The target is an excisionase-family DNA-binding protein from Hyphomicrobiales, and the sequence used here may represent one domain of it.

Target sequence: MDSAVRDALIKDLTVSVETAGKAFGIGRNAAYAACANLQIPSVRIGGRIVVPTAPLRKMLGIDVGAQ

The binder is a nanobody (VHH) of 118 residues, starting from this sequence: QVQLVETGGGLVQAGGSLRLSCATSGFTSGILIEGWYRQAPGKERELVASITNRGNLYYADSVKGRFTISRDNAKNTISLEMNSLKPDDTAVYYCNILRRSSTGPANWGQGTQVTVSS

The two are predicted to dock like this:
Amino acid sequence: MDSAVRDALIKDLTVSVETAGKAFGIGRNAAYAACANLQIPSVRIGGRIVVPTAPLRKMLGIDVGAQ
Amino acid sequence: QVQLVETGGGLVQAGGSLRLSCATSGFTSGILIEGWYRQAPGKERELVASITNRGNLYYADSVKGRFTISRDNAKNTISLEMNSLKPDDTAVYYCNILRRSSTGPANWGQGTQVTVSS
Repeated sequence: MDSAVRDALIKDLTVSVETAGKAFGIGRNAAYAACANLQIPSVRIGGRIVVPTAPLRKMLGIDVGAQ
Repeated sequence: QVQLVETGGGLVQAGGSLRLSCATSGFTSGILIEGWYRQAPGKERELVASITNRGNLYYADSVKGRFTISRDNAKNTISLEMNSLKPDDTAVYYCNILRRSSTGPANWGQGTQVTVSS
């Protein structure tokens, strides 16, 4: 996993759908489809879709307390 | 092409247990996430539990501590053990997978009905 992507998952409350896709090793279109299919958790804020990092870290096995 | 068949649903009393099974067949290379989902009448489908290709587990808060997802690679199955069932768990349960090659809408099966009576 790219260190910039990992840092965003640890530091930010949400990430873009594209960034979440990079964390799983899939492209932008596949990531949007995965969000629409409920395979990647997402929320709509205004006119955009974002991915909360807390559930995403659990799915990816990222432990912010033990780094 | 991947095919998914859900089994194990039924009618149970509140407090009871069920074990759902999802048989996967066909092309299974590149699996990233395997998951169980549910859809109650009048509600949107929701993620219940998932397991990744690295073995990391996720549970929705509403089922945490009561449900267990597991994978048997020898049998190409994923299971959902459901304990302490509540009427609010009544739904059609579906399994699905995310593969690296997935690029479009998921192909959902017919699911398996779970009905929990009070």

The site on the target comprises helical residues Phe24, Ala30, Ala33, Ala34, Asn37, Pro55, Lys58, Met59 and Leu60, and loop residues Ile26, Leu38, Gln39, Ile40 and Gly61. The nanobody meets it with framework residues and its three binding loops, CDR1 to CDR3. Numbering is sequential along each chain and follows no antibody scheme.

Every structure and outcome here is computed, and nothing has been measured in a laboratory. Each step makes one or more substitutions in the binder and compares the variant with the parent, the best design up to that point.

## Step 1: positions 97 and 98

The pair p.Ile97Leu and p.Leu98Asp amounts to a large predicted loss for binding. In the parent's CDR3, the Ile97 backbone hydrogen-bonds to target Gln39, and Leu98 packs against target Ala34 and Gln39. The variant cannot be placed reliably on the target. Burying a charge where leucine sat is a plausible cost, though neither substitution is tested alone. The parent stays.

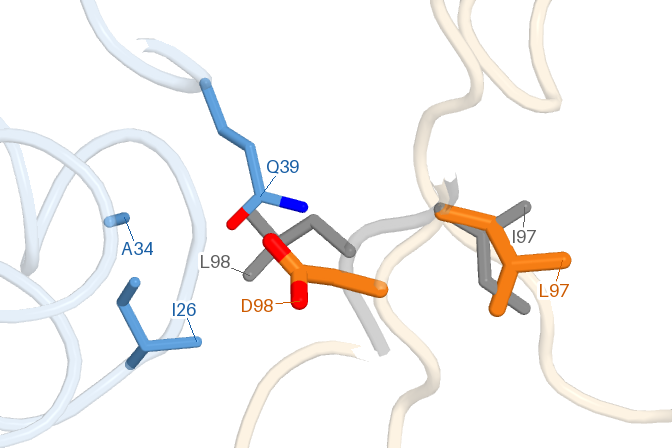
The p.Leu98Asp and p.Ile97Leu variant is overlaid on the parent's pose, with old side chains gray, new ones orange, and target Ile26, Ala34 and Gln39 blue. These views use one predicted model apiece and draw its polar contacts as dashes; a bond that most other predictions lack is treated as absent in the text.

## Step 2: position 98

With p.Leu98Met, predicted binding goes up. Methionine keeps leucine's contacts with target Ala34 and Gln39, and its flexible, nonpolar chain may let the interface settle differently. Binder Leu47 now reaches target Pro41 and binder Thr103 reaches target Ala30, while binder Asn56 leaves target Leu60. This variant becomes the parent.

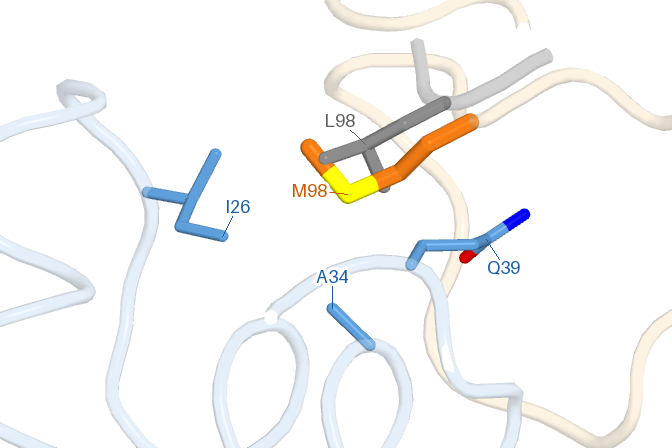
The p.Leu98Met substitution is shown with target Ile26, Ala34 and Gln39.

## Step 3: positions 58 and 96

Carrying p.Tyr58Phe and p.Asn96Gln, the binder is greatly impaired in modelled binding. In the parent, Tyr58 of CDR2 lies against target Pro41, Pro55, Lys58 and Met59, while Asn96 of CDR3 only grazes target Gln39. Removing a hydroxyl and lengthening an amide are modest changes, yet no dependable pose emerges, and the contacts do not say why. Both are discarded.

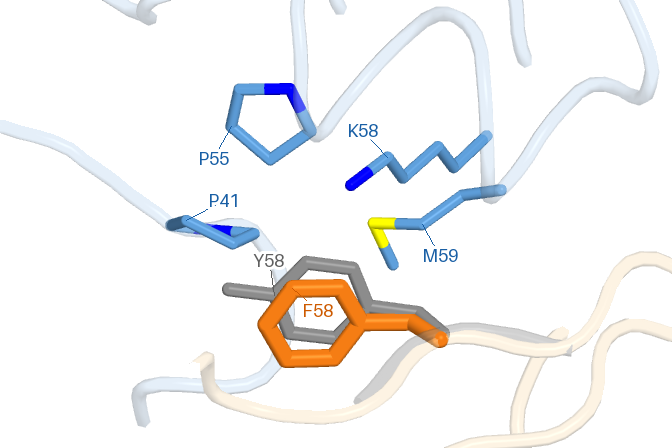
The variant with p.Tyr58Phe is overlaid on the parent's pose beside target Pro41, Pro55, Lys58 and Met59.

## Step 4: positions 57 and 58

In the variant with p.Leu57Thr and p.Tyr58Leu, the predicted interaction is strengthened. Binder residue 57 skims target Lys58 before and after. Binder Leu58 covers less than tyrosine did, resting on target Pro55 and Met59, and a compact aliphatic chain may suit this nonpolar patch. Binder Met98 shifts from target Ala34 to Ile26, and the contacts newly made in step 2 fade. Both substitutions enter the parent and share the credit.

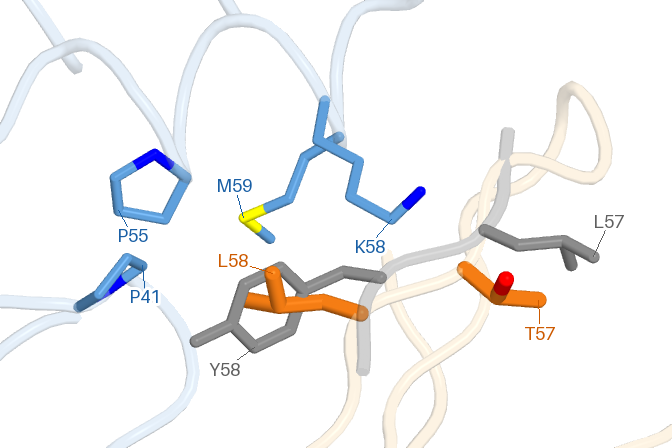
The p.Tyr58Leu and p.Leu57Thr substitutions appear with target Pro41, Pro55, Lys58 and Met59.

## Step 5: positions 58 and 99

Together, p.Leu58Tyr and p.Arg99Leu are a large loss for computed binding. Binder residue 99 has no lasting target contact in either form. The restored tyrosine adds target Lys58 to Pro55 and Met59, but binder Thr52 and Asn56 lose their hold on Met59, including the hydrogen bond from Asn56 to its backbone. The ring may displace its CDR2 neighbours, a cost that new contacts from binder Tyr37 and Met98 do not seem to repay. The parent stands.

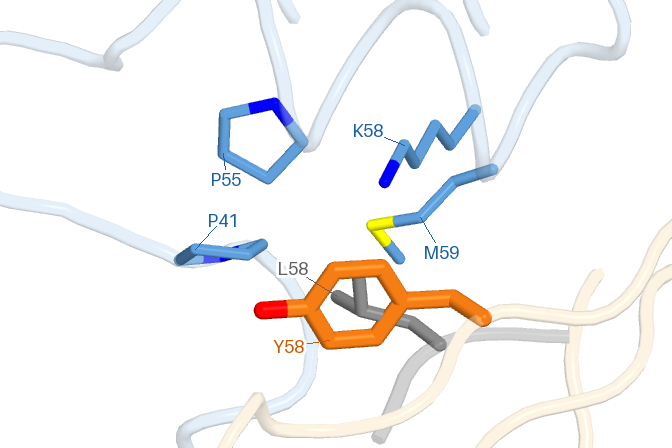
The p.Leu58Tyr substitution is shown beside target Pro41, Pro55, Lys58 and Met59.

## Step 6: positions 32, 100 and 102

With p.Leu32Phe, p.Arg100Ser and p.Ser102Gly, predicted binding goes down sharply. The original residues lie at the rim: Leu32 of CDR1 near target Phe24 and Ile26, Arg100 of CDR3 near target Gly25 and Ile26, and Ser102 near target Ala30. The variant docks differently, with Phe32 making no stable contact, Ser100 against target Leu38, and the Gly102 backbone bonded to target Lys58. These contacts belong to another pose and say little about the original fit. None of the substitutions is kept.

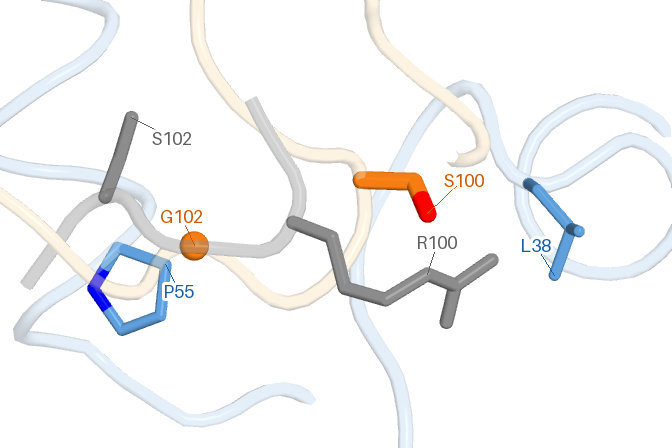
The parent is overlaid on the new pose to show p.Arg100Ser and p.Ser102Gly with target Leu38 and Pro55.

## Step 7: positions 96 and 102

Carrying p.Asn96Arg and p.Ser102Asn, the binder is impaired in predicted binding. Both new side chains remain marginal, Arg96 near target Asn37 and Gln39, and Asn102 near target Ala30 and Ala33. However, binder Gly104 and Ala106 lose their backbone hydrogen bonds to target Asn37, and Ala106 no longer packs there. The larger residues may nudge CDR3 off this helix. The parent is retained.

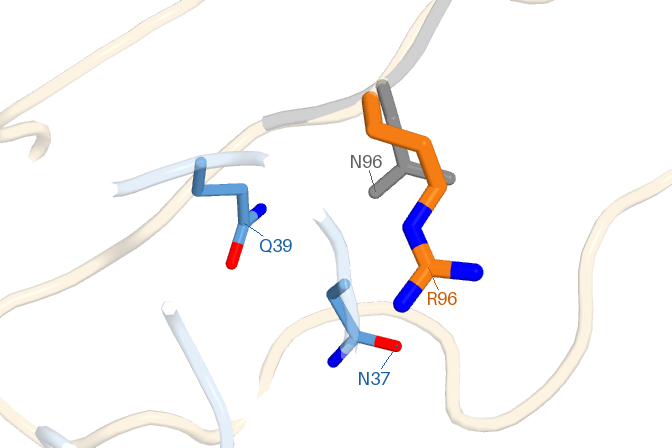
The p.Asn96Arg substitution is shown with target Asn37 and Gln39.

## Step 8: positions 58, 97 and 103

In the variant with p.Leu58Arg, p.Ile97Val and p.Thr103Asn, the modelled interaction is greatly weakened. Binder Arg58 keeps target Met59 but trades Pro55 for Pro41, and its charge probably suits this patch poorly. Val97 preserves the backbone bond to target Gln39, while Asn103 loses threonine's light touch on the target. Binder Met98 gains packing, but Gly104 and Ala106 again release target Asn37. The set is dropped.

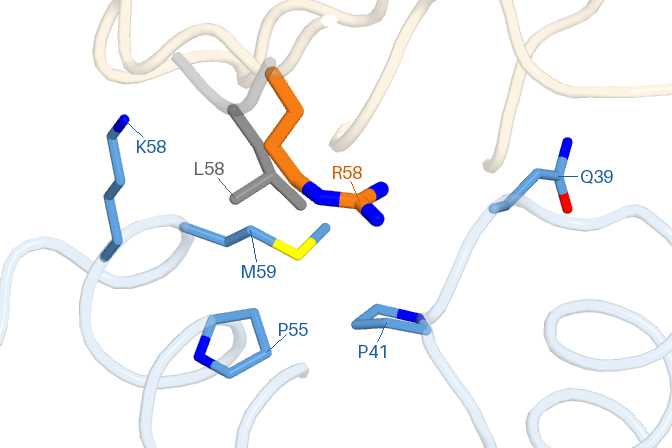
The p.Leu58Arg substitution appears among target Gln39, Pro41, Pro55, Lys58 and Met59.

## Step 9: positions 56, 58 and 98

The combination of p.Asn56Tyr, p.Leu58Tyr and p.Met98Thr is a large predicted loss for binding. It replaces the asparagine bonded to the backbone of target Met59, the leucine on target Pro55 and Met59, and the methionine on target Ile26 and Gln39. No credible pose results. Added rings could crowd CDR2, and threonine may be too short to fill methionine's place. The parent stays.

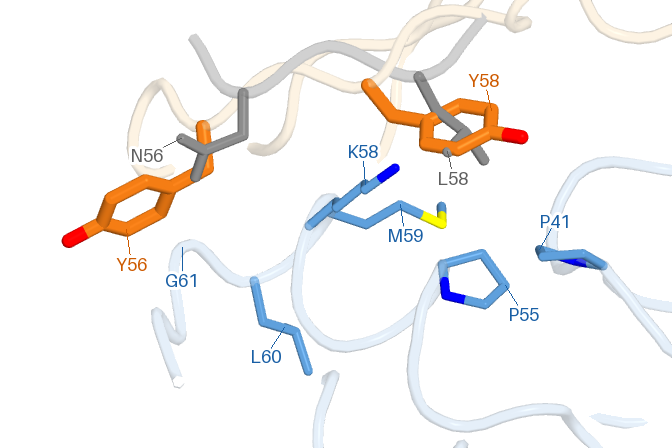
The p.Asn56Tyr and p.Leu58Tyr substitutions are shown with target Pro41, Pro55 and Lys58 through Gly61.

## Step 10: position 34

With p.Glu34Gln, predicted binding stays about the same. This CDR1 residue has no persistent target contact as either acid or amide, which probably explains why removing its charge matters little. The parent keeps glutamate.

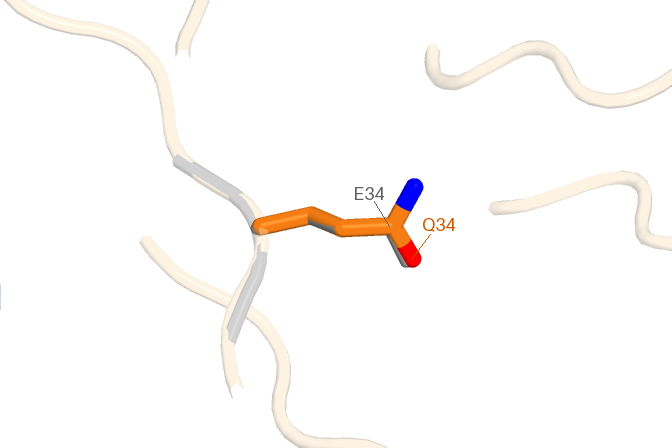
The p.Glu34Gln substitution is shown with no target residue near enough to draw.

## Step 11: positions 34, 98 and 99

Carrying p.Glu34Gln, p.Met98Leu and p.Arg99Leu, the binder is improved in predicted binding. Leu98 keeps the contact with target Gln39 and packs on Ala34 in place of Ile26. Binder residues 34 and 99 still make no regular contact, and binder Gly104 loses its bond to target Asn37, so the contacts do not readily explain the gain. Since step 2 favored methionine, the preference at 98 may depend on its surroundings, or the other substitutions may supply the benefit. All three enter the parent.

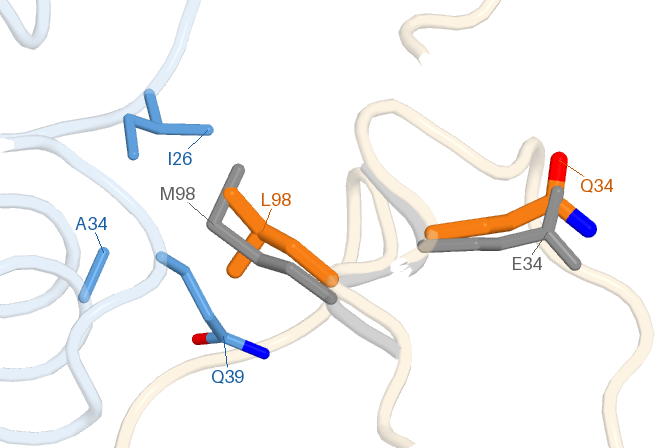
The p.Met98Leu and p.Glu34Gln substitutions appear with target Ile26, Ala34 and Gln39.

## Step 12: positions 96, 103 and 104

In the variant with p.Asn96Ser, p.Thr103Ile and p.Gly104Pro, the computed interaction is weakened. Ser96 brushes target Gln39 as asparagine did, and Ile103 loses a faint contact with target Ala30. Pro104 packs on target Ala33, which glycine only skimmed, but binder Ala106 comes off target Asn37. Proline's restricted backbone may reshape the loop. The parent stands.

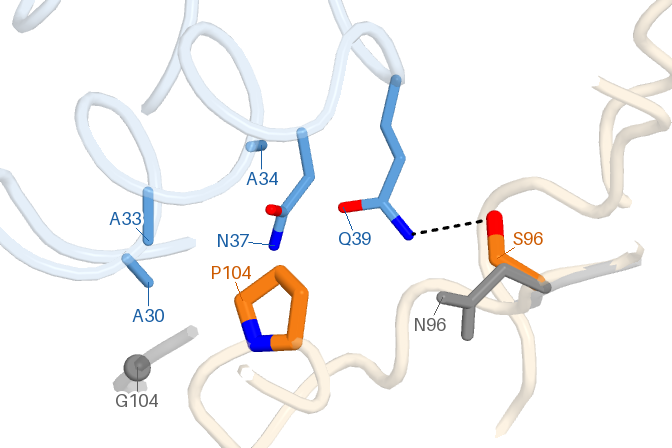
The parent is overlaid on the new pose to show p.Gly104Pro and p.Asn96Ser with target Ala30, Ala33, Ala34, Asn37 and Gln39.

## Step 13: positions 54, 58 and 97

Together, p.Arg54Glu, p.Leu58Pro and p.Ile97Tyr are a large loss for modelled binding. In the parent, Arg54 grazes target Leu60, Leu58 packs on target Pro55, Lys58 and Met59, and Ile97 bonds to target Gln39. The variant has no trustworthy placement. Proline could distort the CDR2 strand, although the charge reversal or the bulky tyrosine could also contribute. None is carried forward.

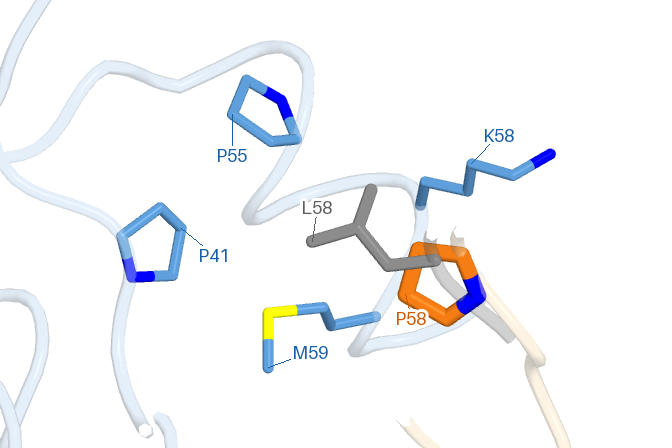
The variant with p.Leu58Pro is overlaid on the parent's pose near target Pro41, Pro55, Lys58 and Met59.

## Step 14: positions 58 and 103

With p.Leu58Tyr and p.Thr103Ser, predicted binding falls steeply. Ser103 remains peripheral, near target Ala30. Binder Tyr58 holds only target Pro55, and binder Asn56 loses its bond to the backbone of target Met59, as in step 5. Binder Lys64 also approaches the like-charged target Lys58, and Pro105 takes over from Ala106 against target Asn37. The repeated disturbance of CDR2 points to tyrosine, without isolating it. The parent keeps leucine and threonine.

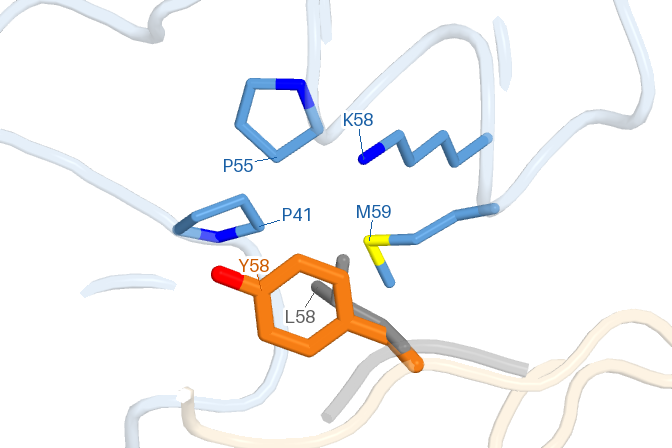
The p.Leu58Tyr substitution is drawn with target Pro41, Pro55, Lys58 and Met59.

## Step 15: position 106

Carrying p.Ala106Pro, the binder is essentially unchanged in predicted binding. Proline only brushes target Asn37, where alanine packed, but neighbouring binder Pro105 gains contact with target Ala33. One contact may offset the other. Alanine stays in the parent.

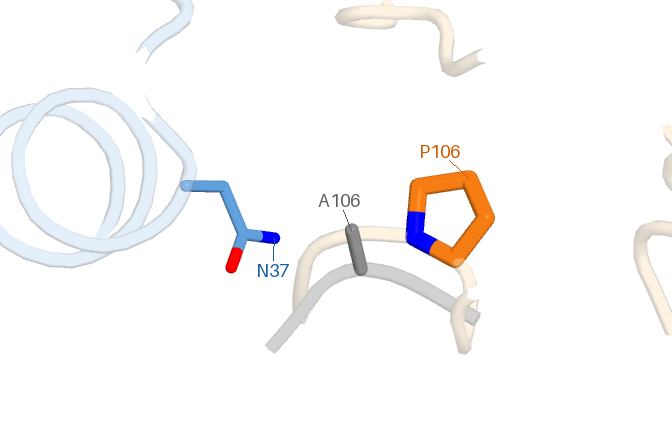
The p.Ala106Pro substitution is shown beside target Asn37.

## Step 16: positions 97, 98 and 104

In the variant with p.Ile97Phe, p.Leu98Gly and p.Gly104Gln, the predicted interaction is severely weakened. The model cannot settle on a pose. Glycine removes the side chain that packed on target Ala34 and Gln39, probably leaving a gap. Added bulk at binder 97, beside target Gln39, and at binder 104, near target Ala33 and Asn37, may compound this. The parent is retained.

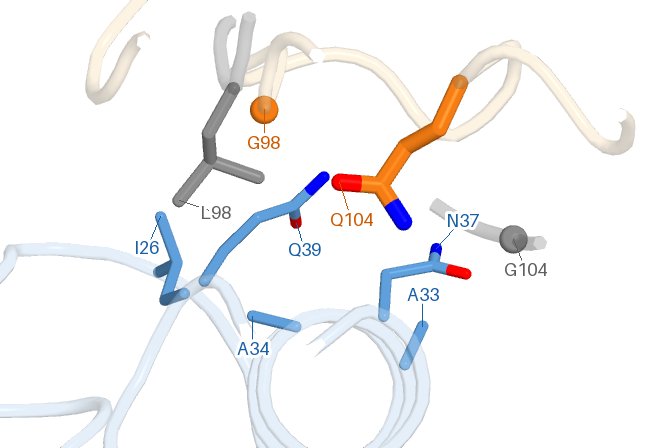
The p.Leu98Gly and p.Gly104Gln substitutions appear with target Ile26, Ala33, Ala34, Asn37 and Gln39.

## Step 17: positions 56 and 98

The pair p.Asn56Gln and p.Leu98Ile is a large loss for computed binding. Both preserve chemical class, yet the variant's pose is unreliable. Glutamine may overreach the backbone of target Met59, to which asparagine bonds. Isoleucine branches closer to the main chain than leucine and may fit target Ala34 and Gln39 less well. Neither is adopted.

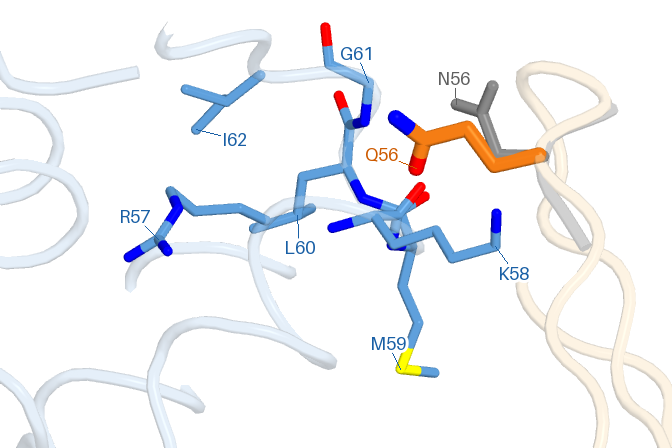
The variant with p.Asn56Gln is overlaid on the parent's pose beside target Arg57 through Ile62.

## Step 18: positions 98, 103 and 106

With p.Leu98Gln, p.Thr103Arg and p.Ala106Thr, predicted binding drops markedly. The binder adopts another pose, in which Gln98 merely skims target Gln39 and Met59. Arg103 and Thr106 lose their predecessors' contacts with target Ala30 and Asn37, respectively. A polar amide may be a poor replacement for leucine's packing surface, though the effects cannot be separated. The parent stays.

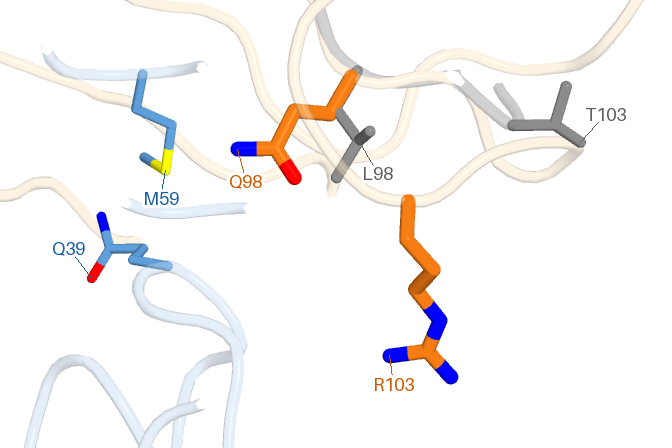
The parent is overlaid on the new pose to show p.Leu98Gln and p.Thr103Arg with target Gln39 and Met59.

## What the target favors

The best design overall comes from step 11. It differs from the start by p.Glu34Gln, p.Leu57Thr, p.Tyr58Leu and p.Arg99Leu, with position 98 back at leucine. Its predicted binding is far better than that of the starting design, and its interface is modelled with confidence.

Final sequence: QVQLVETGGGLVQAGGSLRLSCATSGFTSGILIQGWYRQAPGKERELVASITNRGNTLYADSVKGRFTISRDNAKNTISLEMNSLKPDDTAVYYCNILLRSSTGPANWGQGTQVTVSS

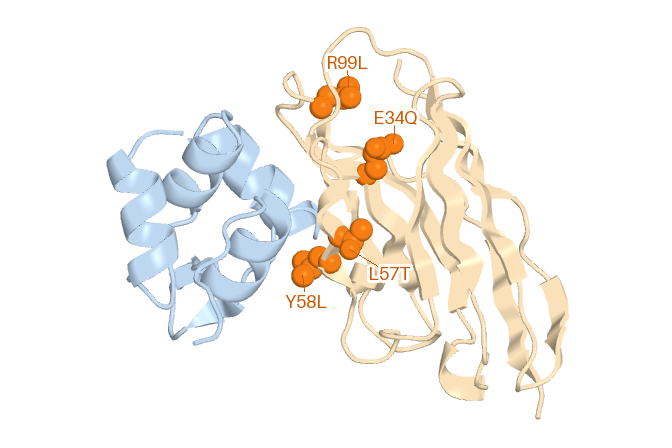
The whole final complex shows the target in pale blue, the binder in pale orange, and side chains that differ from the start as orange spheres.

The predictions favor a binder that closely surrounds target Met59. Binder Ile33 provides nonpolar packing on target Phe24 and Met59, while the short polar side chains of binder Thr52 and Asn56 pack on Met59 and hydrogen-bond to its backbone. At binder position 58, leucine is the favored partner for target Pro55, Lys58 and Met59.

In CDR3, the models favor keeping Ile97, with its backbone bond to target Gln39, and placing leucine or methionine at 98, against target Gln39 and Ala34 or Ile26. Binder Ala106 and framework Trp108 rest on target Asn37, though proline is tolerated at 106. Framework Tyr37 and Arg45 cover target Leu38 and, like Ile33, Thr52 and Trp108, are never varied.

The predictions argue against replacing leucine at binder 58 with tyrosine, arginine or proline, enlarging Asn56, or putting charged, polar, tiny or beta-branched residues at 98. They also disfavor changes that pull CDR3 away from target Asn37. These cautions come from combined substitutions, so they describe recurring patterns and do not establish individual effects.